# A Nanobody Against a Cupin Barrel

The starting design is a 113-residue nanobody, modelled with its three binding loops (CDRs) and part of its framework against loops and strands of the target, a Cupin 2 conserved barrel domain-containing protein from the Parcubacteria group. All structures and binding effects described here are computed, and none has been measured.

Target sequence: MKVSACVGTTVSRLAPVEGLQCLRVEVAPHGEIPLHRHDCAATMIVIAGTARKLLASGRPGRMVRAGEVVVKQPRELHGFVDIGPEGFKFISLSSGEGIVKGESTWDIEFA

Starting design: EVQLVESGGGVVQPGGSLRLSCVASRIDISNSLMAWYRQTPGNQRDWLATISTSGYIYYADSVKGRFTVSRDNAKNTVYLQMNSLRPEDTALYYCRDQVNNYWGQGTLVTVSS

Backbone model:
């Protein structure tokens, strides 16, 4: 599914594991995921490419790359900008009701 | 040589306004994450604001509501509009191309009380 507020971003549901929602997220090279938060805790496993993580304030933080794991606490503000030339792809594992609710709702709150 | 050149700094009274410009040469900043920073003597540069390629803008709490960033890609320029200036805003102001890691040389803003 496309997320209109997240330029160049597509989200696919994967088979759930032990009650965790599993998403594949792909961000195109000129895309971004703006500063946002969601109610559930989530773990990101980066599988390809690079992006710059925004700190909770919106300040640009460090580059994140394939092989890295990023853990997000419930309602922690985060985002990804400065997407590398090969894009940015990750798996998201989230607790509770997850991030995607219903058919086309990526239930995130933008800052 | 790649250059970022800030301009528009000067002396202003508290409560006043200034508009800073950052013009890039020999690099296209239209697809770059651009930021504004400031620095006082003896201190590290403080992040103020960032504008993304998609036009999202993030501000440090110290300037939110008073400072506004904008971008004019046709002029290869980023702006910082500073309103309601305070003596603590006195600093050397830099723009930064975060993607390519270029800094300007800075423009001085003095808010005298």
């Amino acid at each position: 599914m496309k997320v209109s507020a997240c330029v160049g971003t597509t989200v696919s549901r994967l088979a759930p594991v032990e009650g965790l929602q599993c998403l594949r997220v792909e961000v195109a090279p000129h895309g971004e995921i703006p500063l946002h938060r969601h109610d559930c805790a989530a773990t990101m496993i980066v599988i390809a490419g690079t992006a710059r993580k925004l700190l909770a304030s919106g300040r640009p933080g460090r580059m994140v790359r394939a092989g890295e794991v990023v853990v997000k606490q419930p309602r922690e503000l985060h985002g990804f900008v400065d997407i590398g030339p090969e894009g940015f792809k990750f798996i998201s594992l989230s607790s509770g009701e997850g991030i995607v609710k219903g058919e086309s709702t990526w239930d995130i709150e933008f800052a | 040589e790649v250059q970022l050149v800030e301009s528009g700094g000067g002396v202003v009274q508290p409560g006043g306004s200034l508009r800073l410009s950052c013009v890039a040469s020999r690099i296209d900043i239209s697809n770059s994450l651009m930021a504004w920073y400031r620095q006082t003597p003896g201190n590290q540069r403080d992040w103020l604001a960032t504008i993304s390629t998609s036009g999202y803008i993030y501000y440090a709490d110290s300037v939110k509501g008073r400072f506004t960033v904008s971008r004019d890609n046709a002029k290869n320029t980023v702006y910082l509009q500073m309103n309601s200036l305070r003596p603590e805003d006195t600093a050397l102001y830099y723009c930064r191309d975060q993607v390519n890691n270029y800094w300007g040389q800075g423009t001085l803003v003095t808010v005298s009380s």

Numbering is sequential along each chain and follows no antibody scheme. In CDR1, N31 rests against target H30, and L33 against target P60 and V81. Framework W47 covers target G58 through P60, and T50 of CDR2 also meets that proline. Binder S52, S54 and Y56 gather around target E32, while Y58 lies against target L35 and hydrogen bonds to its backbone. In CDR3, Q98 touches target R52 and P60, and V99 touches target D82.

## CDR3 at the target's aspartate

The first variant carries V99T, replacing the valine that lies against target D82. It is expected to be a stronger binder and becomes the best design so far. Threonine keeps the contact and adds a hydrogen bond to the aspartate. The likely advantage is that it has nearly valine's shape but offers the acidic residue a hydroxyl.

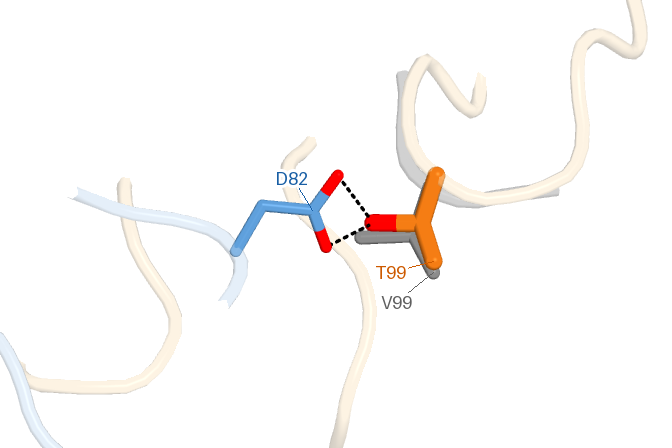
V99T beside target D82, with the old side chain in gray, the new one in orange and the target in blue. Dashes in these pictures mark polar contacts in a single prediction; some don't hold up in repeat predictions, and the text doesn't count them.

## The CDR2 tyrosines and their neighbors

Y58R replaces a ring that lies against target L35, L54 and G58. A far weaker binder is expected, and the replacement is dropped. The variant cannot be placed reliably on the target, so its contacts are unknown. A flexible, charged arginine is probably a poor substitute for a ring between leucines.

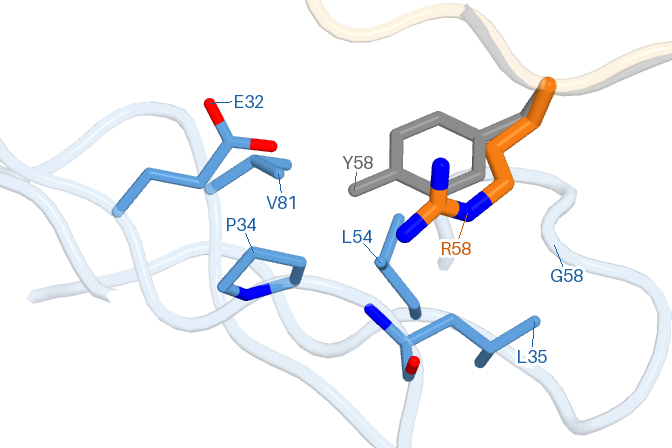
Y58R overlaid on the earlier pose, near target L35, L54 and G58.

The next variant combines S52G, Y56N and T99V. Binder S52 hydrogen bonds to target E32, Y56 touches target E32 and P34 and bonds to the backbone of target A5, and T99 bonds to target D82. The combination is expected to bind far more weakly and is discarded. No dependable pose emerges. Restoring valine undoes the earlier gain, and the smaller CDR2 side chains may give up further contacts, but their shares cannot be separated.

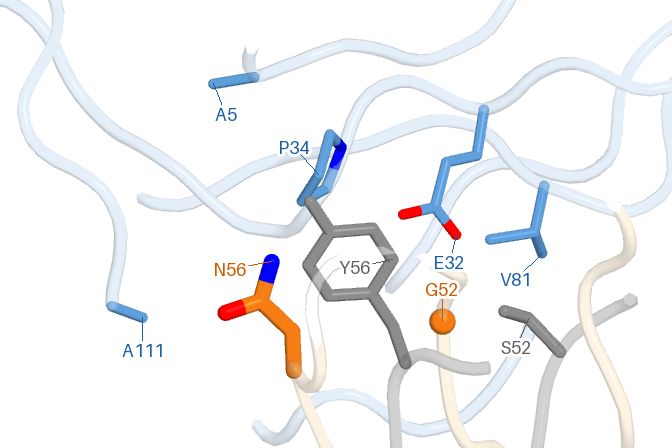
Y56N and S52G with target A5, E32, P34 and V81.

## CDR1 and the CDR2 turn

N31V, L33N and T53S come together. Binder N31 rests on target H30, T53 grazes that histidine, and L33 meets target P60 and V81. This variant is expected to be a far weaker binder than the best design so far, and its position is uncertain. A polar amide may suit the proline and valine poorly, although L33N is not tested alone.

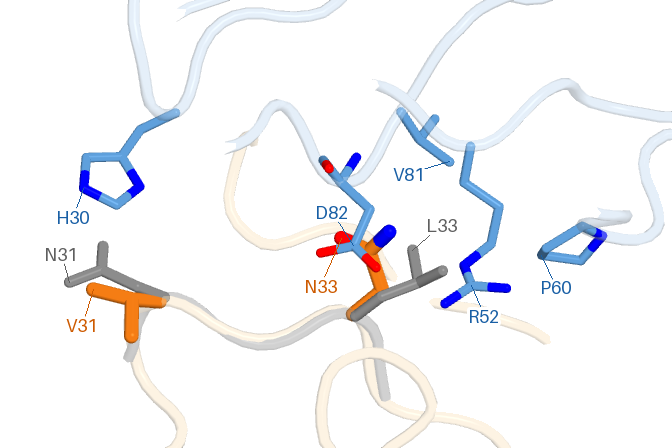
L33N and N31V overlaid on the earlier pose, with target H30, P60 and V81.

T53G removes the side chain that brushes target H30. Predicted binding is about the same, so the replacement is not kept. Glycine makes no consistent contact, which suggests that the threonine contributes little.

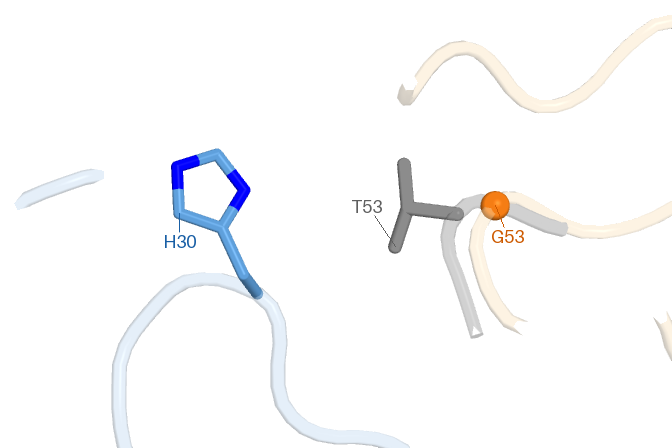
T53G near target H30.

N31S shortens the other residue touching target H30. The variant is expected to be a comparable binder, and the best design so far stands. Serine has no lasting contact with the target, while binder S54 shows a backbone hydrogen bond to target E32, as it does in the starting design. The histidine contact appears dispensable.

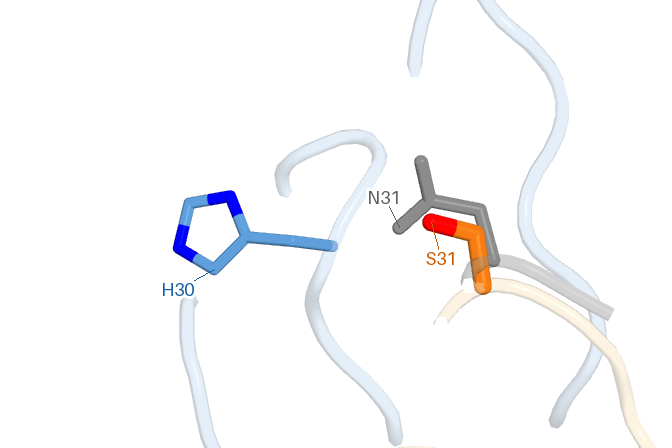
N31S near target H30.

Another variant joins N31Q, S54N and Y56K. Binder N31 touches target H30, S54 bonds to target E32, and Y56 reaches target A5, E32 and P34. It is expected to be a much weaker binder and is set aside. Binder N54 touches and bonds to target E32 and also bonds to the backbone of target H30, but Q31 holds no steady contact and K56 only skims the glutamate. Losing the tyrosine's broad surface plausibly outweighs the new bond. A positive charge near an acid does not guarantee a salt bridge.

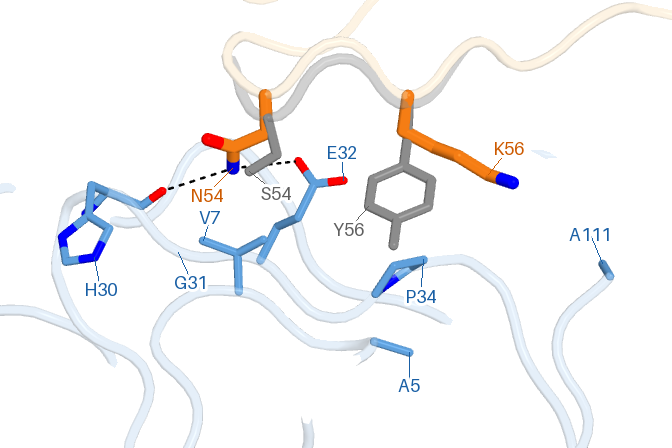
S54N and Y56K with target A5, H30, E32 and P34.

S54G removes a serine that hydrogen bonds to target E32. Expected binding is essentially unchanged, and the variant is not adopted. Glycine bonds to the glutamate through its backbone, so this position seems to need no side chain.

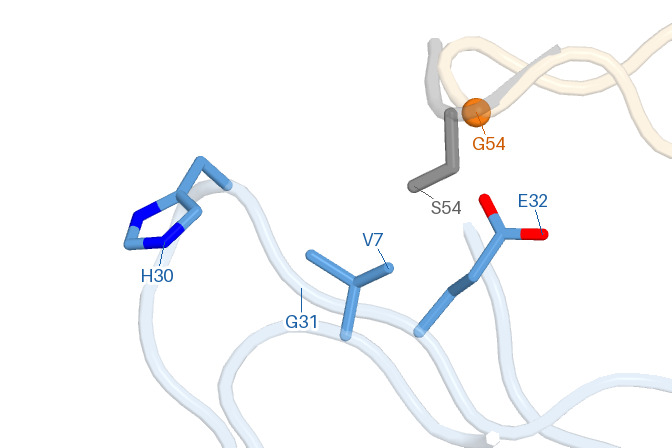
S54G beside target H30, G31 and E32.

## Around the target's proline and valine

L33V, T50G and Y59G arrive as a group. Binder L33 contacts target P60 and V81, T50 also touches that proline, and Y59 lightly brushes target S57. The prediction is a far weaker binder, and none of the three is kept. With no reliable pose, the cause is open: smaller side chains may uncover the proline, or the glycines may loosen the strands supporting CDR2.

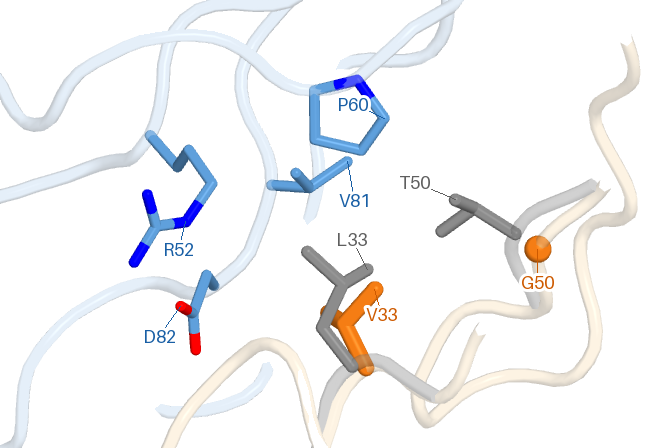
L33V and T50G overlaid on the earlier pose, with target R52, P60 and V81.

L33F enlarges the leucine facing target P60 and V81. This variant is expected to bind far more weakly, so leucine stays. Its placement is unresolved, but since phenylalanine is also hydrophobic, the likely problem is fitting a large, rigid ring into this space.

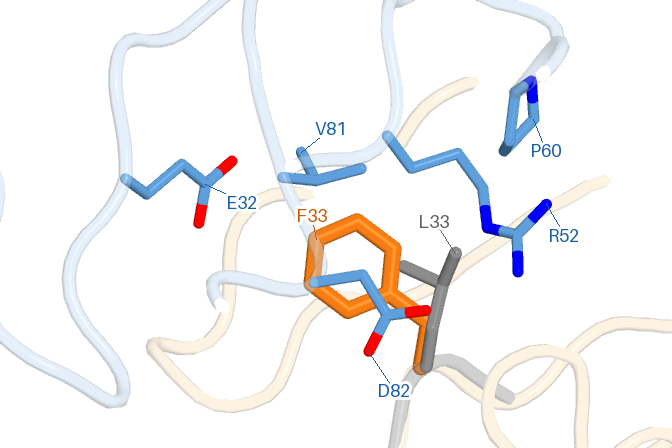
L33F overlaid on the earlier pose, among target R52, P60, V81 and D82.

## CDR2 along the target's glutamate and leucines

S52T, T53G and S54G change three consecutive residues. Both serines hydrogen bond to target E32, and T53 grazes target H30. Together they are expected to make a stronger binder, and they join V99T in the best design so far.

Binder T52 keeps the bond to target E32 and also touches target V81. G53 brushes the glutamate, and G54 bonds to it through the backbone. Elsewhere, binder L33 gains contact with target R52, and T50 bonds to the backbone of target G58. Each glycine alone is neutral, which makes threonine's extra methyl an appealing explanation. However, S52T is never isolated, and the glycines may help the turn settle around it.

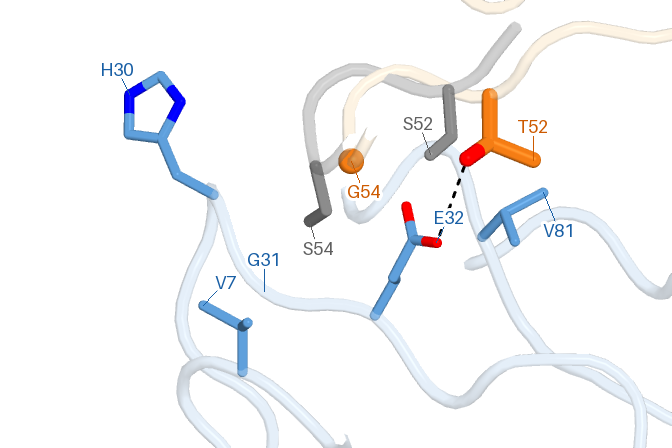
S54G and S52T with target E32 and V81.

Y58N replaces the tyrosine that contacts target L35, L54 and G58 and bonds to the backbone of target L35. A much weaker binder is expected, and tyrosine is retained. No trustworthy pose is found. Asparagine can form hydrogen bonds, but it is probably too short to reach that backbone or cover the leucines.

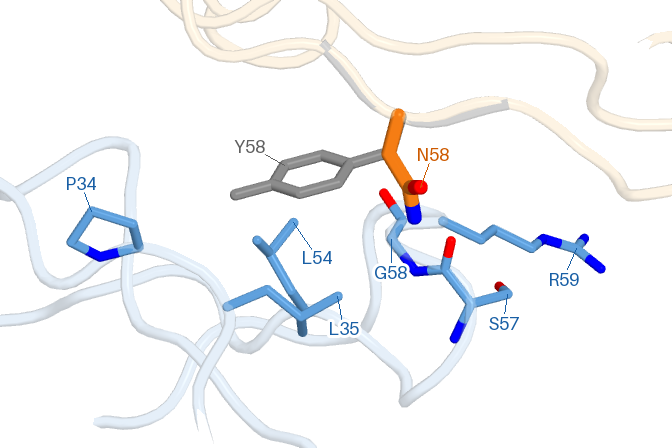
Y58N overlaid on the earlier pose, near target L35, L54 and G58.

The next variant carries Y56F, Y58D and Q98D. Binder Y56 touches target E32 and P34 and bonds to target A5, Y58 lies against the target's leucines, and Q98 meets target R52 and P60. It is expected to be a far weaker binder and is dropped. Its contacts cannot be assigned. Losing the ring at binder position 58 would fit the single replacements there, so this says little about Y56F or Q98D individually.

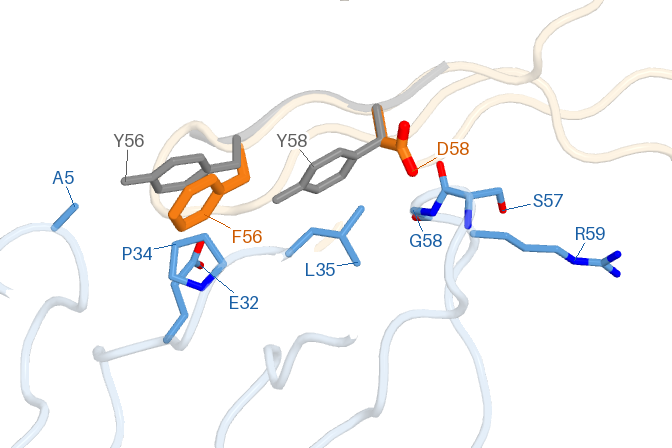
Y58D and Y56F overlaid on the earlier pose, with target A5, E32, P34 and L35.

## CDR3 across the target's aspartate and arginine

T99L replaces the threonine that touches and hydrogen bonds to target D82. The variant is expected to be a weaker binder, so threonine remains. Leucine keeps the contact without the bond. Backbone hydrogen bonds appear from binder L33 to target D82 and from Q98 to target R52, but L33 loses its packing against both target residues, and Y56 loses its bond to target A5. As with valine, the missing hydroxyl is a likely cost.

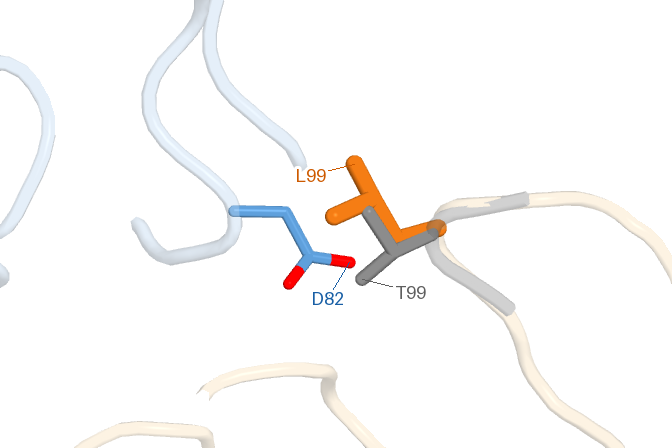
T99L beside target D82.

Q98F replaces the glutamine lying against target R52 and P60. A stronger binder is expected, and this variant becomes the best design so far. Phenylalanine touches the same residues, so the contacts alone do not explain the gain. Aromatic faces often sit well against proline rings and arginine's flat, charged end, which may apply here.

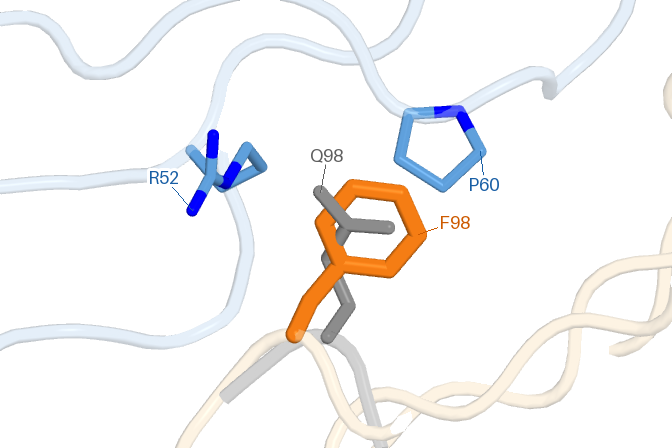
Q98F with target R52 and P60.

T52N, F98W and T99K are made together. Binder T52 engages target E32 and V81, F98 covers target R52 and P60, and T99 bonds to target D82. The result is expected to be a far weaker binder and is not carried forward. No convincing placement emerges. The lost methyl, the larger ring or the long lysine could each be responsible.

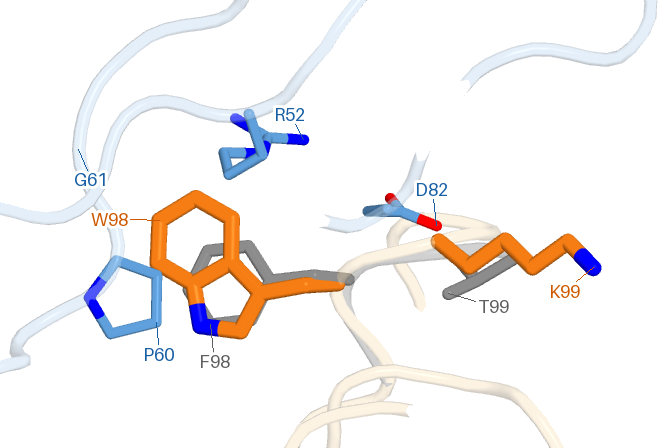
F98W and T99K overlaid on the earlier pose, with target R52, P60 and D82.

## The ring over the target's glutamate

Y56E replaces the tyrosine that now rests on target E32 and P34. Binding is expected to be far weaker, and the replacement is rejected. The pose is uncertain, but the variant probably loses ring contact with the proline while bringing two negative charges together.

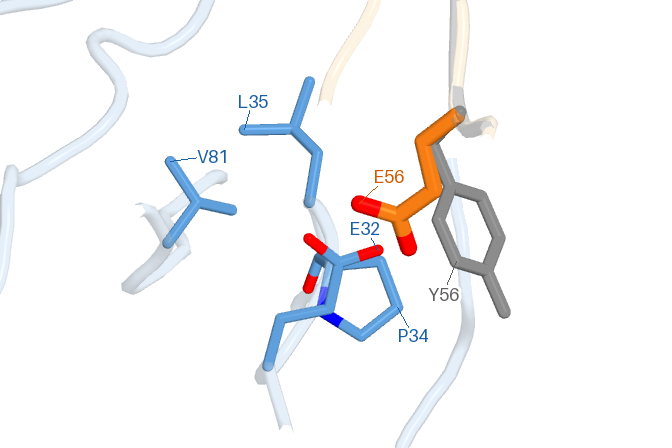
Y56E overlaid on the earlier pose, near target E32 and P34.

## The whole interface

The best design overall carries S52T, T53G, S54G, Q98F and V99T. It is expected to be a far stronger binder than the starting design, and its interface is modelled with confidence.

Final design: EVQLVESGGGVVQPGGSLRLSCVASRIDISNSLMAWYRQTPGNQRDWLATITGGGYIYYADSVKGRFTVSRDNAKNTVYLQMNSLRPEDTALYYCRDFTNNYWGQGTLVTVSS

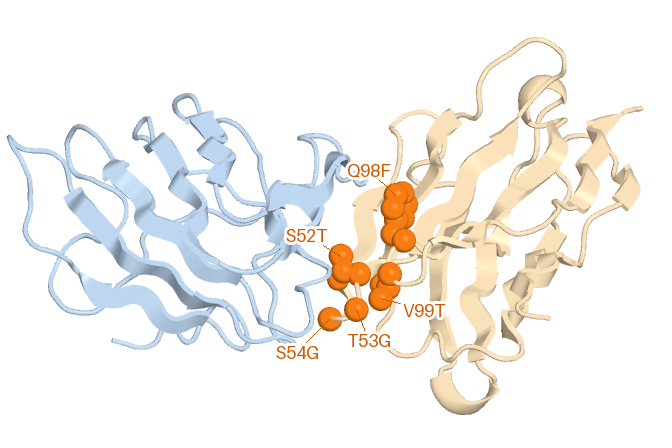
The final complex, with the target in pale blue, the binder in pale orange and the side chains that differ from the start as orange spheres.

The predictions favor aromatic rings at three binder positions: Y56 over target E32 and P34, Y58 against target L35 and L54, and F98 against target R52 and P60. They favor a medium-sized hydrophobic side chain, L33, against target P60 and V81. Binder W47 and T50 also contact the target loop from S57 to P60, though neither is varied alone.

At the target's acidic residues, the predictions favor compact hydrogen bond donors: binder T99 for target D82, and T52, accompanied by glycines at 53 and 54, for target E32. Contact with target H30 appears optional. They argue against arginine or asparagine at binder position 58, an acid at 56, a bulky ring at 33 and a purely hydrophobic side chain at 99.